Scientist: The target is an RNA-binding S4 domain-containing protein from Bacillota. Its site combines a proline-rich loop with nearby helices, offering hydrophobic patches, backbone groups and several basic side chains.

The target sequence is MKITIRPPFIKLDALLKFAGAAETGGQAKELVAAGKVTVNGEICTMRGKKIFPGDVVTAGDSEIEVV

The starting 94-residue minibinder is SMKKKAEREVDKFWERVIEKFGEEEPFEEFMDAFMEYAGLSIDSFLEEIEELEGKESEEALEEKIEEFIEDMEEDAEEWFEYYKRKYEKRKAAQ

Colleague: All the structures and binding effects here come from a model, with no assay behind them. Each mutant is compared with the current lead, initially the starting design, and only gains carry forward.

Scientist: Binder Y82, on helix 3, rests against target P7 and P8. What does Y82M do?

Colleague: Computed binding goes down, and the binder's placement becomes uncertain. A flat aromatic ring probably suits those prolines better than flexible methionine.

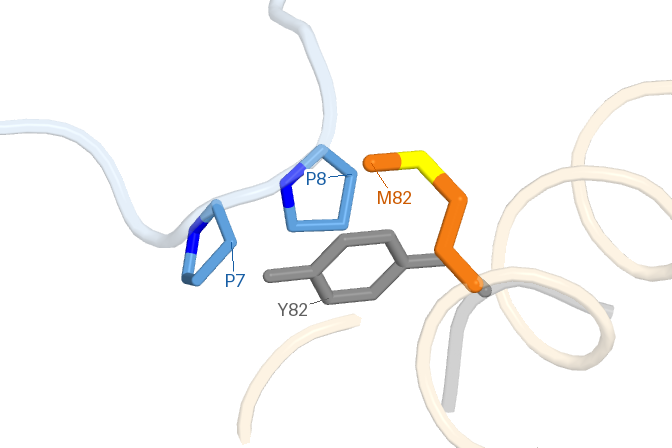
Y82M is shown beside target P7 and P8, with the old side chain gray, the new one orange and target residues blue. In every panel, a dashed line is a polar contact in that particular model; the description keeps to bonds found in a majority of the models.

Scientist: On the same helix, W79 covers target P7, P8 and F9. How does W79L fare?

Colleague: It gives a large predicted loss, with no reliable pose. Leucine likely cannot span the loop as an aromatic ring can.

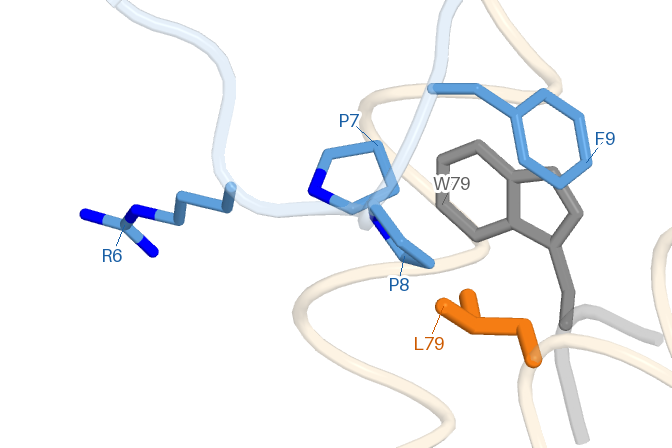
W79L is shown with target R6, P7, P8 and F9.

Scientist: Binder E47, on helix 2, hydrogen-bonds to the backbone of target G25. What about E47Q?

Colleague: It is predicted to be harmful, and the docking is unresolved. Glutamine is similar in size but neutral, suggesting that charge matters for engaging this backbone.

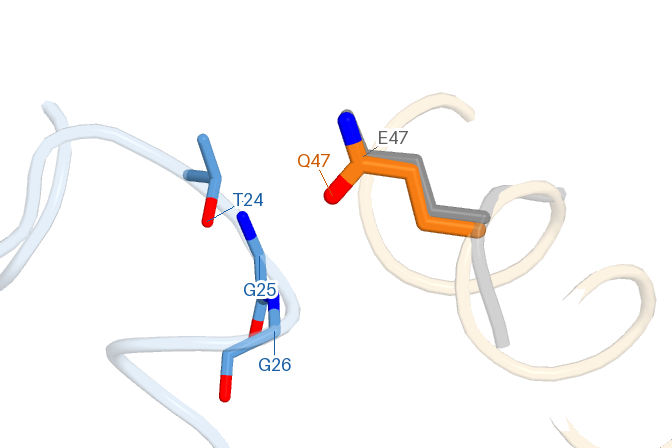
E47Q is overlaid on the earlier design's pose, near target T24, G25 and G26.

Scientist: A33 on helix 2 touches target R6, while binder Y82 meets the prolines. Suppose A33R comes with Y82D?

Colleague: The pair is predicted to destabilize the complex, leaving no trustworthy contacts. Arginine may repel target R6, and aspartate offers the prolines no ring; either could be responsible.

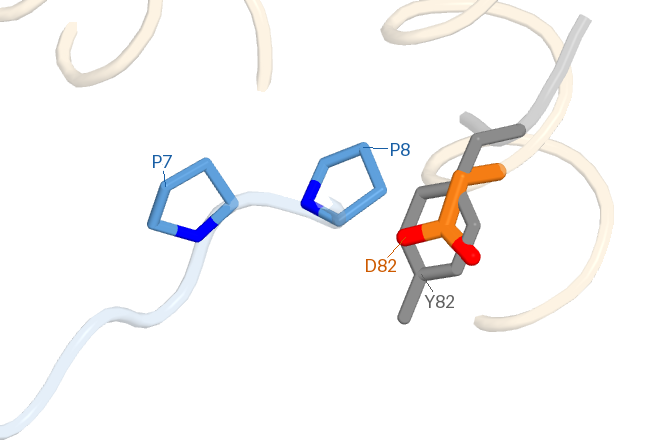
Y82D is shown with target P7 and P8.

Scientist: Y37 on helix 2 nestles against target I5, R6, I10 and F18 and hydrogen-bonds to R6's backbone. What if Y37D joins W79L at the proline loop?

Colleague: Computed binding drops sharply, with no clear binding mode. Burying aspartate is probably costly, but W79L alone already gives a large predicted loss.

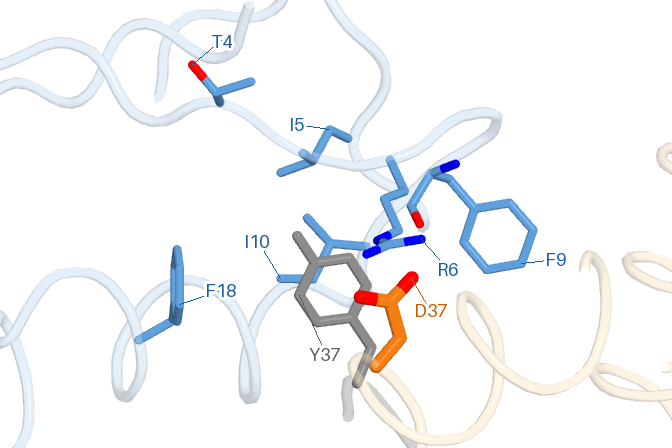
Y37D is shown among target I5, R6, I10 and F18.

Scientist: Also on helix 2, D32 grazes target R6, and L40 sits against target A14 and F18. How about D32E with L40Y?

Colleague: That is a predicted loss, and the arrangement is uncertain. Tyrosine may be too bulky for this patch, though its effect isn't isolated.

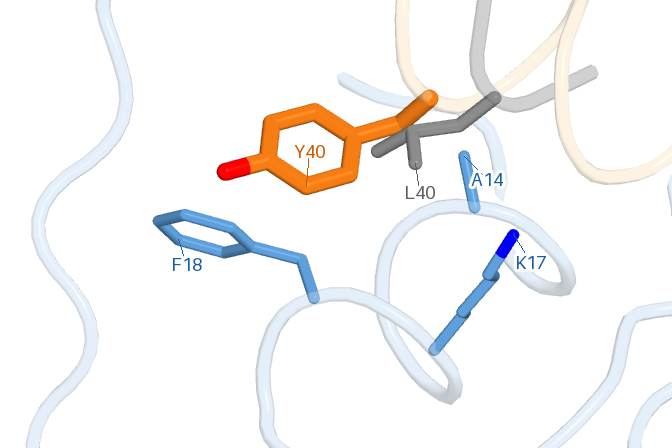
L40Y is shown with target A14, K17 and F18.

Scientist: S44 on helix 2 skims target D13, K17, G25 and R47. D75 on helix 3 touches target F9 and salt-bridges K11. What do S44D and D75Y do?

Colleague: Together they are predicted to be harmless, so the current lead stays. Binder D44 pairs with target K17 but approaches negatively charged D13. Binder Y75 lies against target F9 and K11, and binder W79 reaches target R6. However, binder S41 and E47 lose their hydrogen bonds, and Y37 leaves target F18. These changes plausibly cancel.

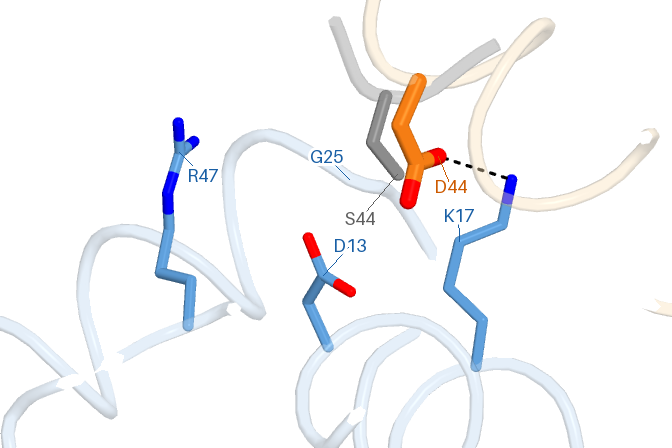
S44D is shown with target D13, K17, G25 and R47.

Scientist: Binder D32 and S44 both touch the target only lightly. What happens with D32F and S44Q?

Colleague: Computed binding falls, without a dependable pose. Larger side chains might crowd the interface, or the charge near target R6 might be missed.

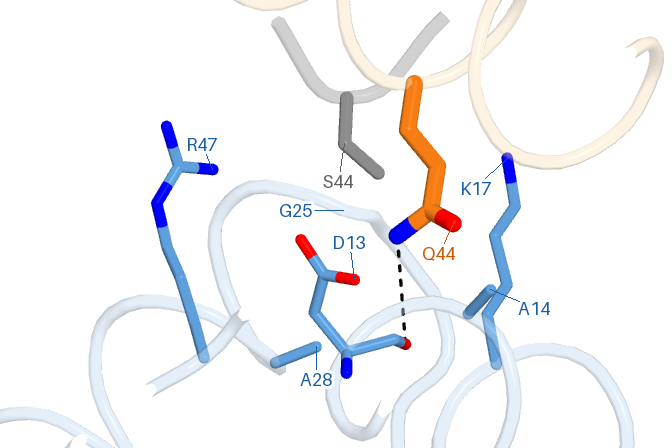
S44Q is shown near target D13, K17, G25 and R47.

Scientist: E78 on helix 3 contacts target F9 and salt-bridges K50. What about E78W, with binder D32E beside target R6?

Colleague: The combination is predicted to be harmful, and its contacts are unclear. Tryptophan cannot keep that salt bridge, a plausible cause, although D32E may contribute.

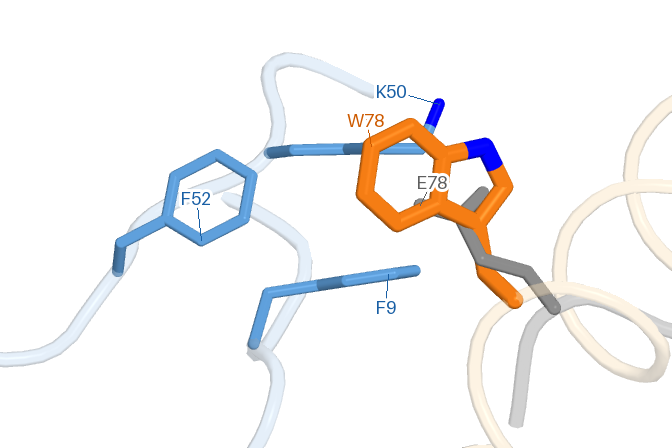
E78W is shown with target F9, K50 and F52.

Scientist: Back at binder E47, which bonds to target G25's backbone, how does E47N do?

Colleague: It brings a predicted loss, with no settled placement. Both neutral amides fall short, which again points to the carboxylate.

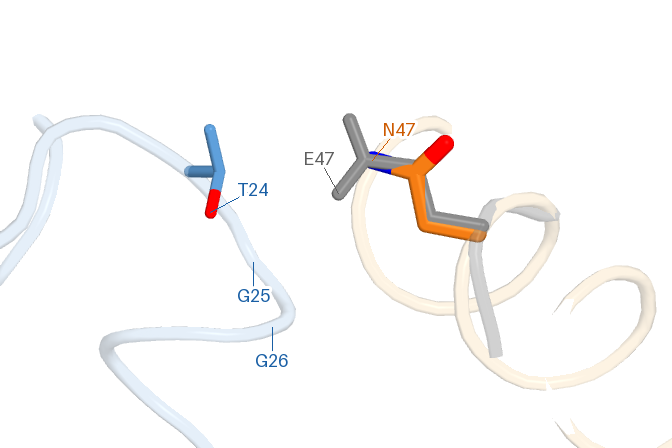
E47N is overlaid on the earlier design's pose, near target T24, G25 and G26.

Scientist: Binder L40 meets target A14 and F18, and binder D75 meets target F9 and K11. What of L40I with D75Q?

Colleague: Computed binding goes up, and this becomes the current lead. Binder I40 adds target K17 to its contacts, while binder Q75 rests on target F9 and K11 without the salt bridge. Binder D71 now pairs with that lysine, and binder S44 hydrogen-bonds to target K17, though binder S41 releases target D13. Isoleucine's branching may fit the patch better.

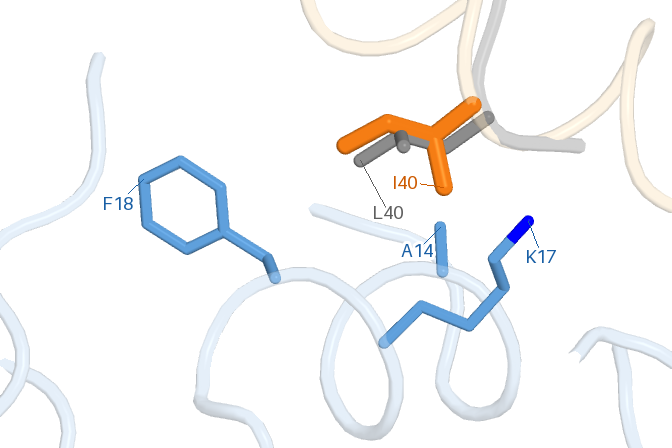
L40I is shown with target A14, K17 and F18.

Scientist: With binder I40 against target A14, K17 and F18, what does the reversal I40L do?

Colleague: It is predicted to destabilize the complex, so isoleucine stays. Leucine touches the same residues, so the contacts don't explain it, but this isolates a preference for isoleucine, perhaps through shape.

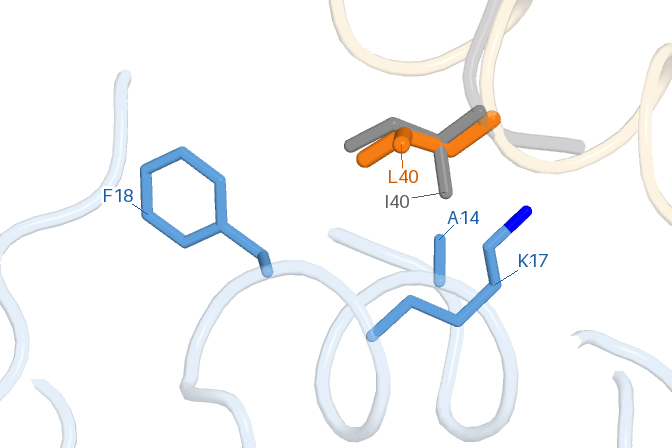
I40L is shown with target A14, K17 and F18.

Scientist: Binder A33 leans on target R6. And A33L?

Colleague: Computed binding goes down. Leucine still touches R6, but a salt bridge from binder D32 to that arginine, present in the current lead, disappears. The added bulk may displace the arginine.

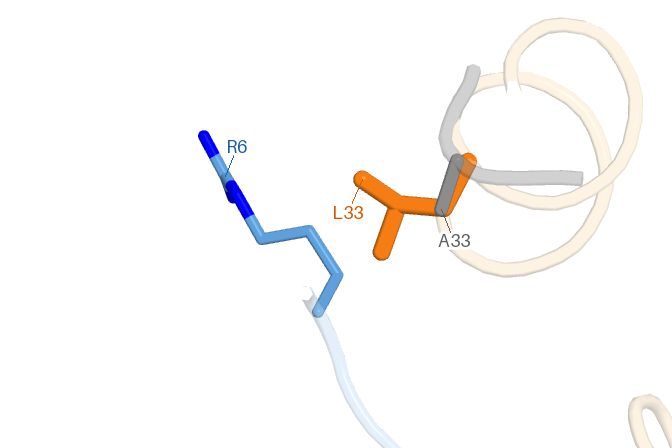
A33L is shown beside target R6.

Scientist: Binder Y37 spans target I5, R6, I10 and F18, and binder W79 covers the proline loop. How do Y37V and W79Y fare?

Colleague: Computed binding is about unchanged, and neither is kept. Binder V37 retains only target I10, losing the backbone bond, while binder Y79 contacts target P8 and F9 and bonds to F9's backbone. Binder E36 and Y83 gain packing against target F18 and P7, respectively, but binder D32 loses its salt bridge. The new contacts may offset the losses.

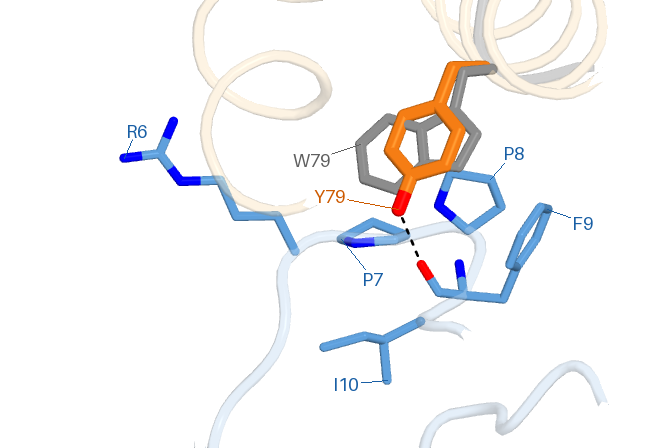
W79Y is shown with target R6, P7, P8, F9 and I10.

Scientist: E48 on helix 2 forms salt bridges with target K29 and R47. What follows from E48R?

Colleague: A large predicted loss, with no credible docking. Reversing the charge probably turns attraction into repulsion.

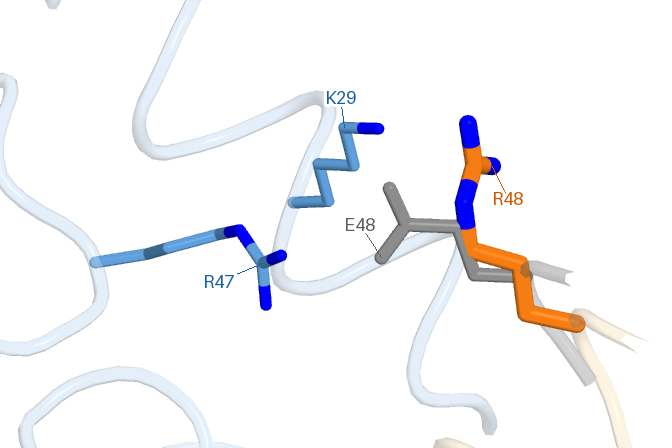
E48R is shown with target K29 and R47.

Scientist: What about A33G, where the binder's alanine touches target R6?

Colleague: That gives a large predicted gain and becomes the current lead. Glycine hardly meets R6, but binder W79 now lies against that arginine and hydrogen-bonds to target F9's backbone, while binder Y83 settles onto target P7. Removing the methyl group likely lets the loop sit closer, consistent with the predicted losses for mutants carrying leucine or arginine here.

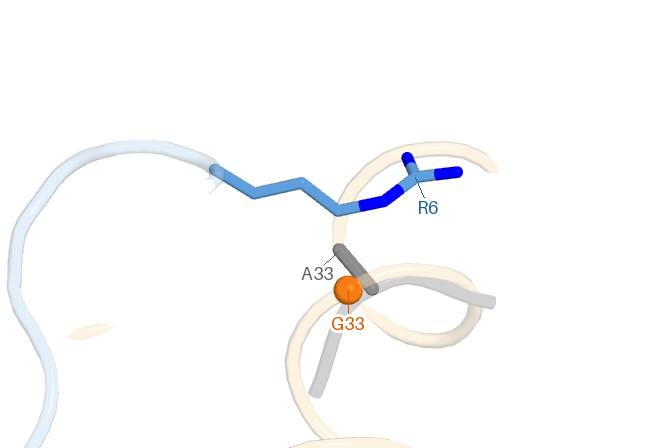
A33G is shown beside target R6.

Scientist: Binder E28, on helix 2, and S57, in a loop, make no lasting target contact. What do E28D and S57G do?

Colleague: The pair is predicted to be helpful and is carried forward. Neither new residue steadily engages the target, and binder D71 loses its salt bridge to target K11, so contacts don't explain the result. An effect on the binder's own conformation is possible, but neither mutation can be credited alone.

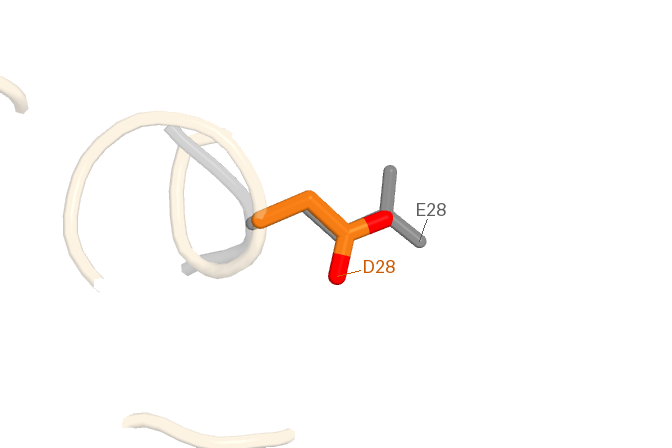
E28D is shown with no target residue close enough to draw.

Scientist: Which design is best overall?

Colleague: The one carrying E28D, A33G, L40I, S57G and D75Q, a large predicted gain over the start, with a confidently modelled interface.

Its sequence is SMKKKAEREVDKFWERVIEKFGEEEPFDEFMDGFMEYAGISIDSFLEEIEELEGKEGEEALEEKIEEFIEDMEEQAEEWFEYYKRKYEKRKAAQ

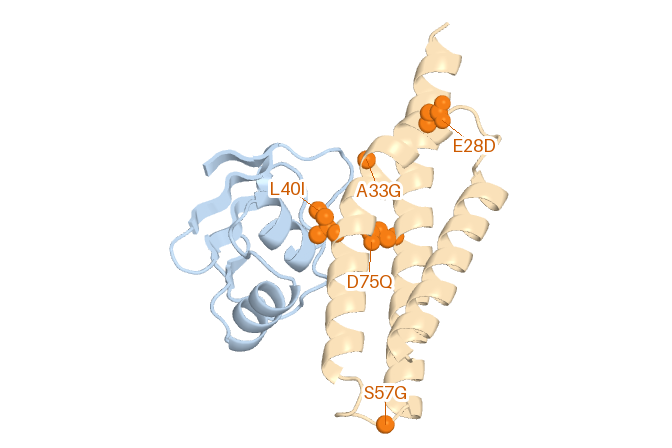
The final complex shows the target in pale blue and the binder in pale orange, with side chains that differ from the start as orange spheres.

Scientist: So what does this target want from a binder?

Colleague: The predictions favor aromatic rings at binder positions 79, 82 and 83 around target P7, P8 and F9, with backbone hydrogen bonds from binder W79 and Y83. They favor glycine at binder position 33, apparently making room for target R6, and isoleucine at 40 against target A14, K17 and F18. Binder Y37 covers a broad hydrophobic patch, although valine is tolerated alongside W79Y.

Around that core, they favor acidic side chains: binder E47 at target G25's backbone and binder E48 facing target K29 and R47. Binder D32 and E78 pair with target R6 and K50, respectively, though neither is changed in isolation. The predictions argue against bulk at binder position 33, losing the ring at 79 or 82, neutral amides at 47, and positive charge at 48.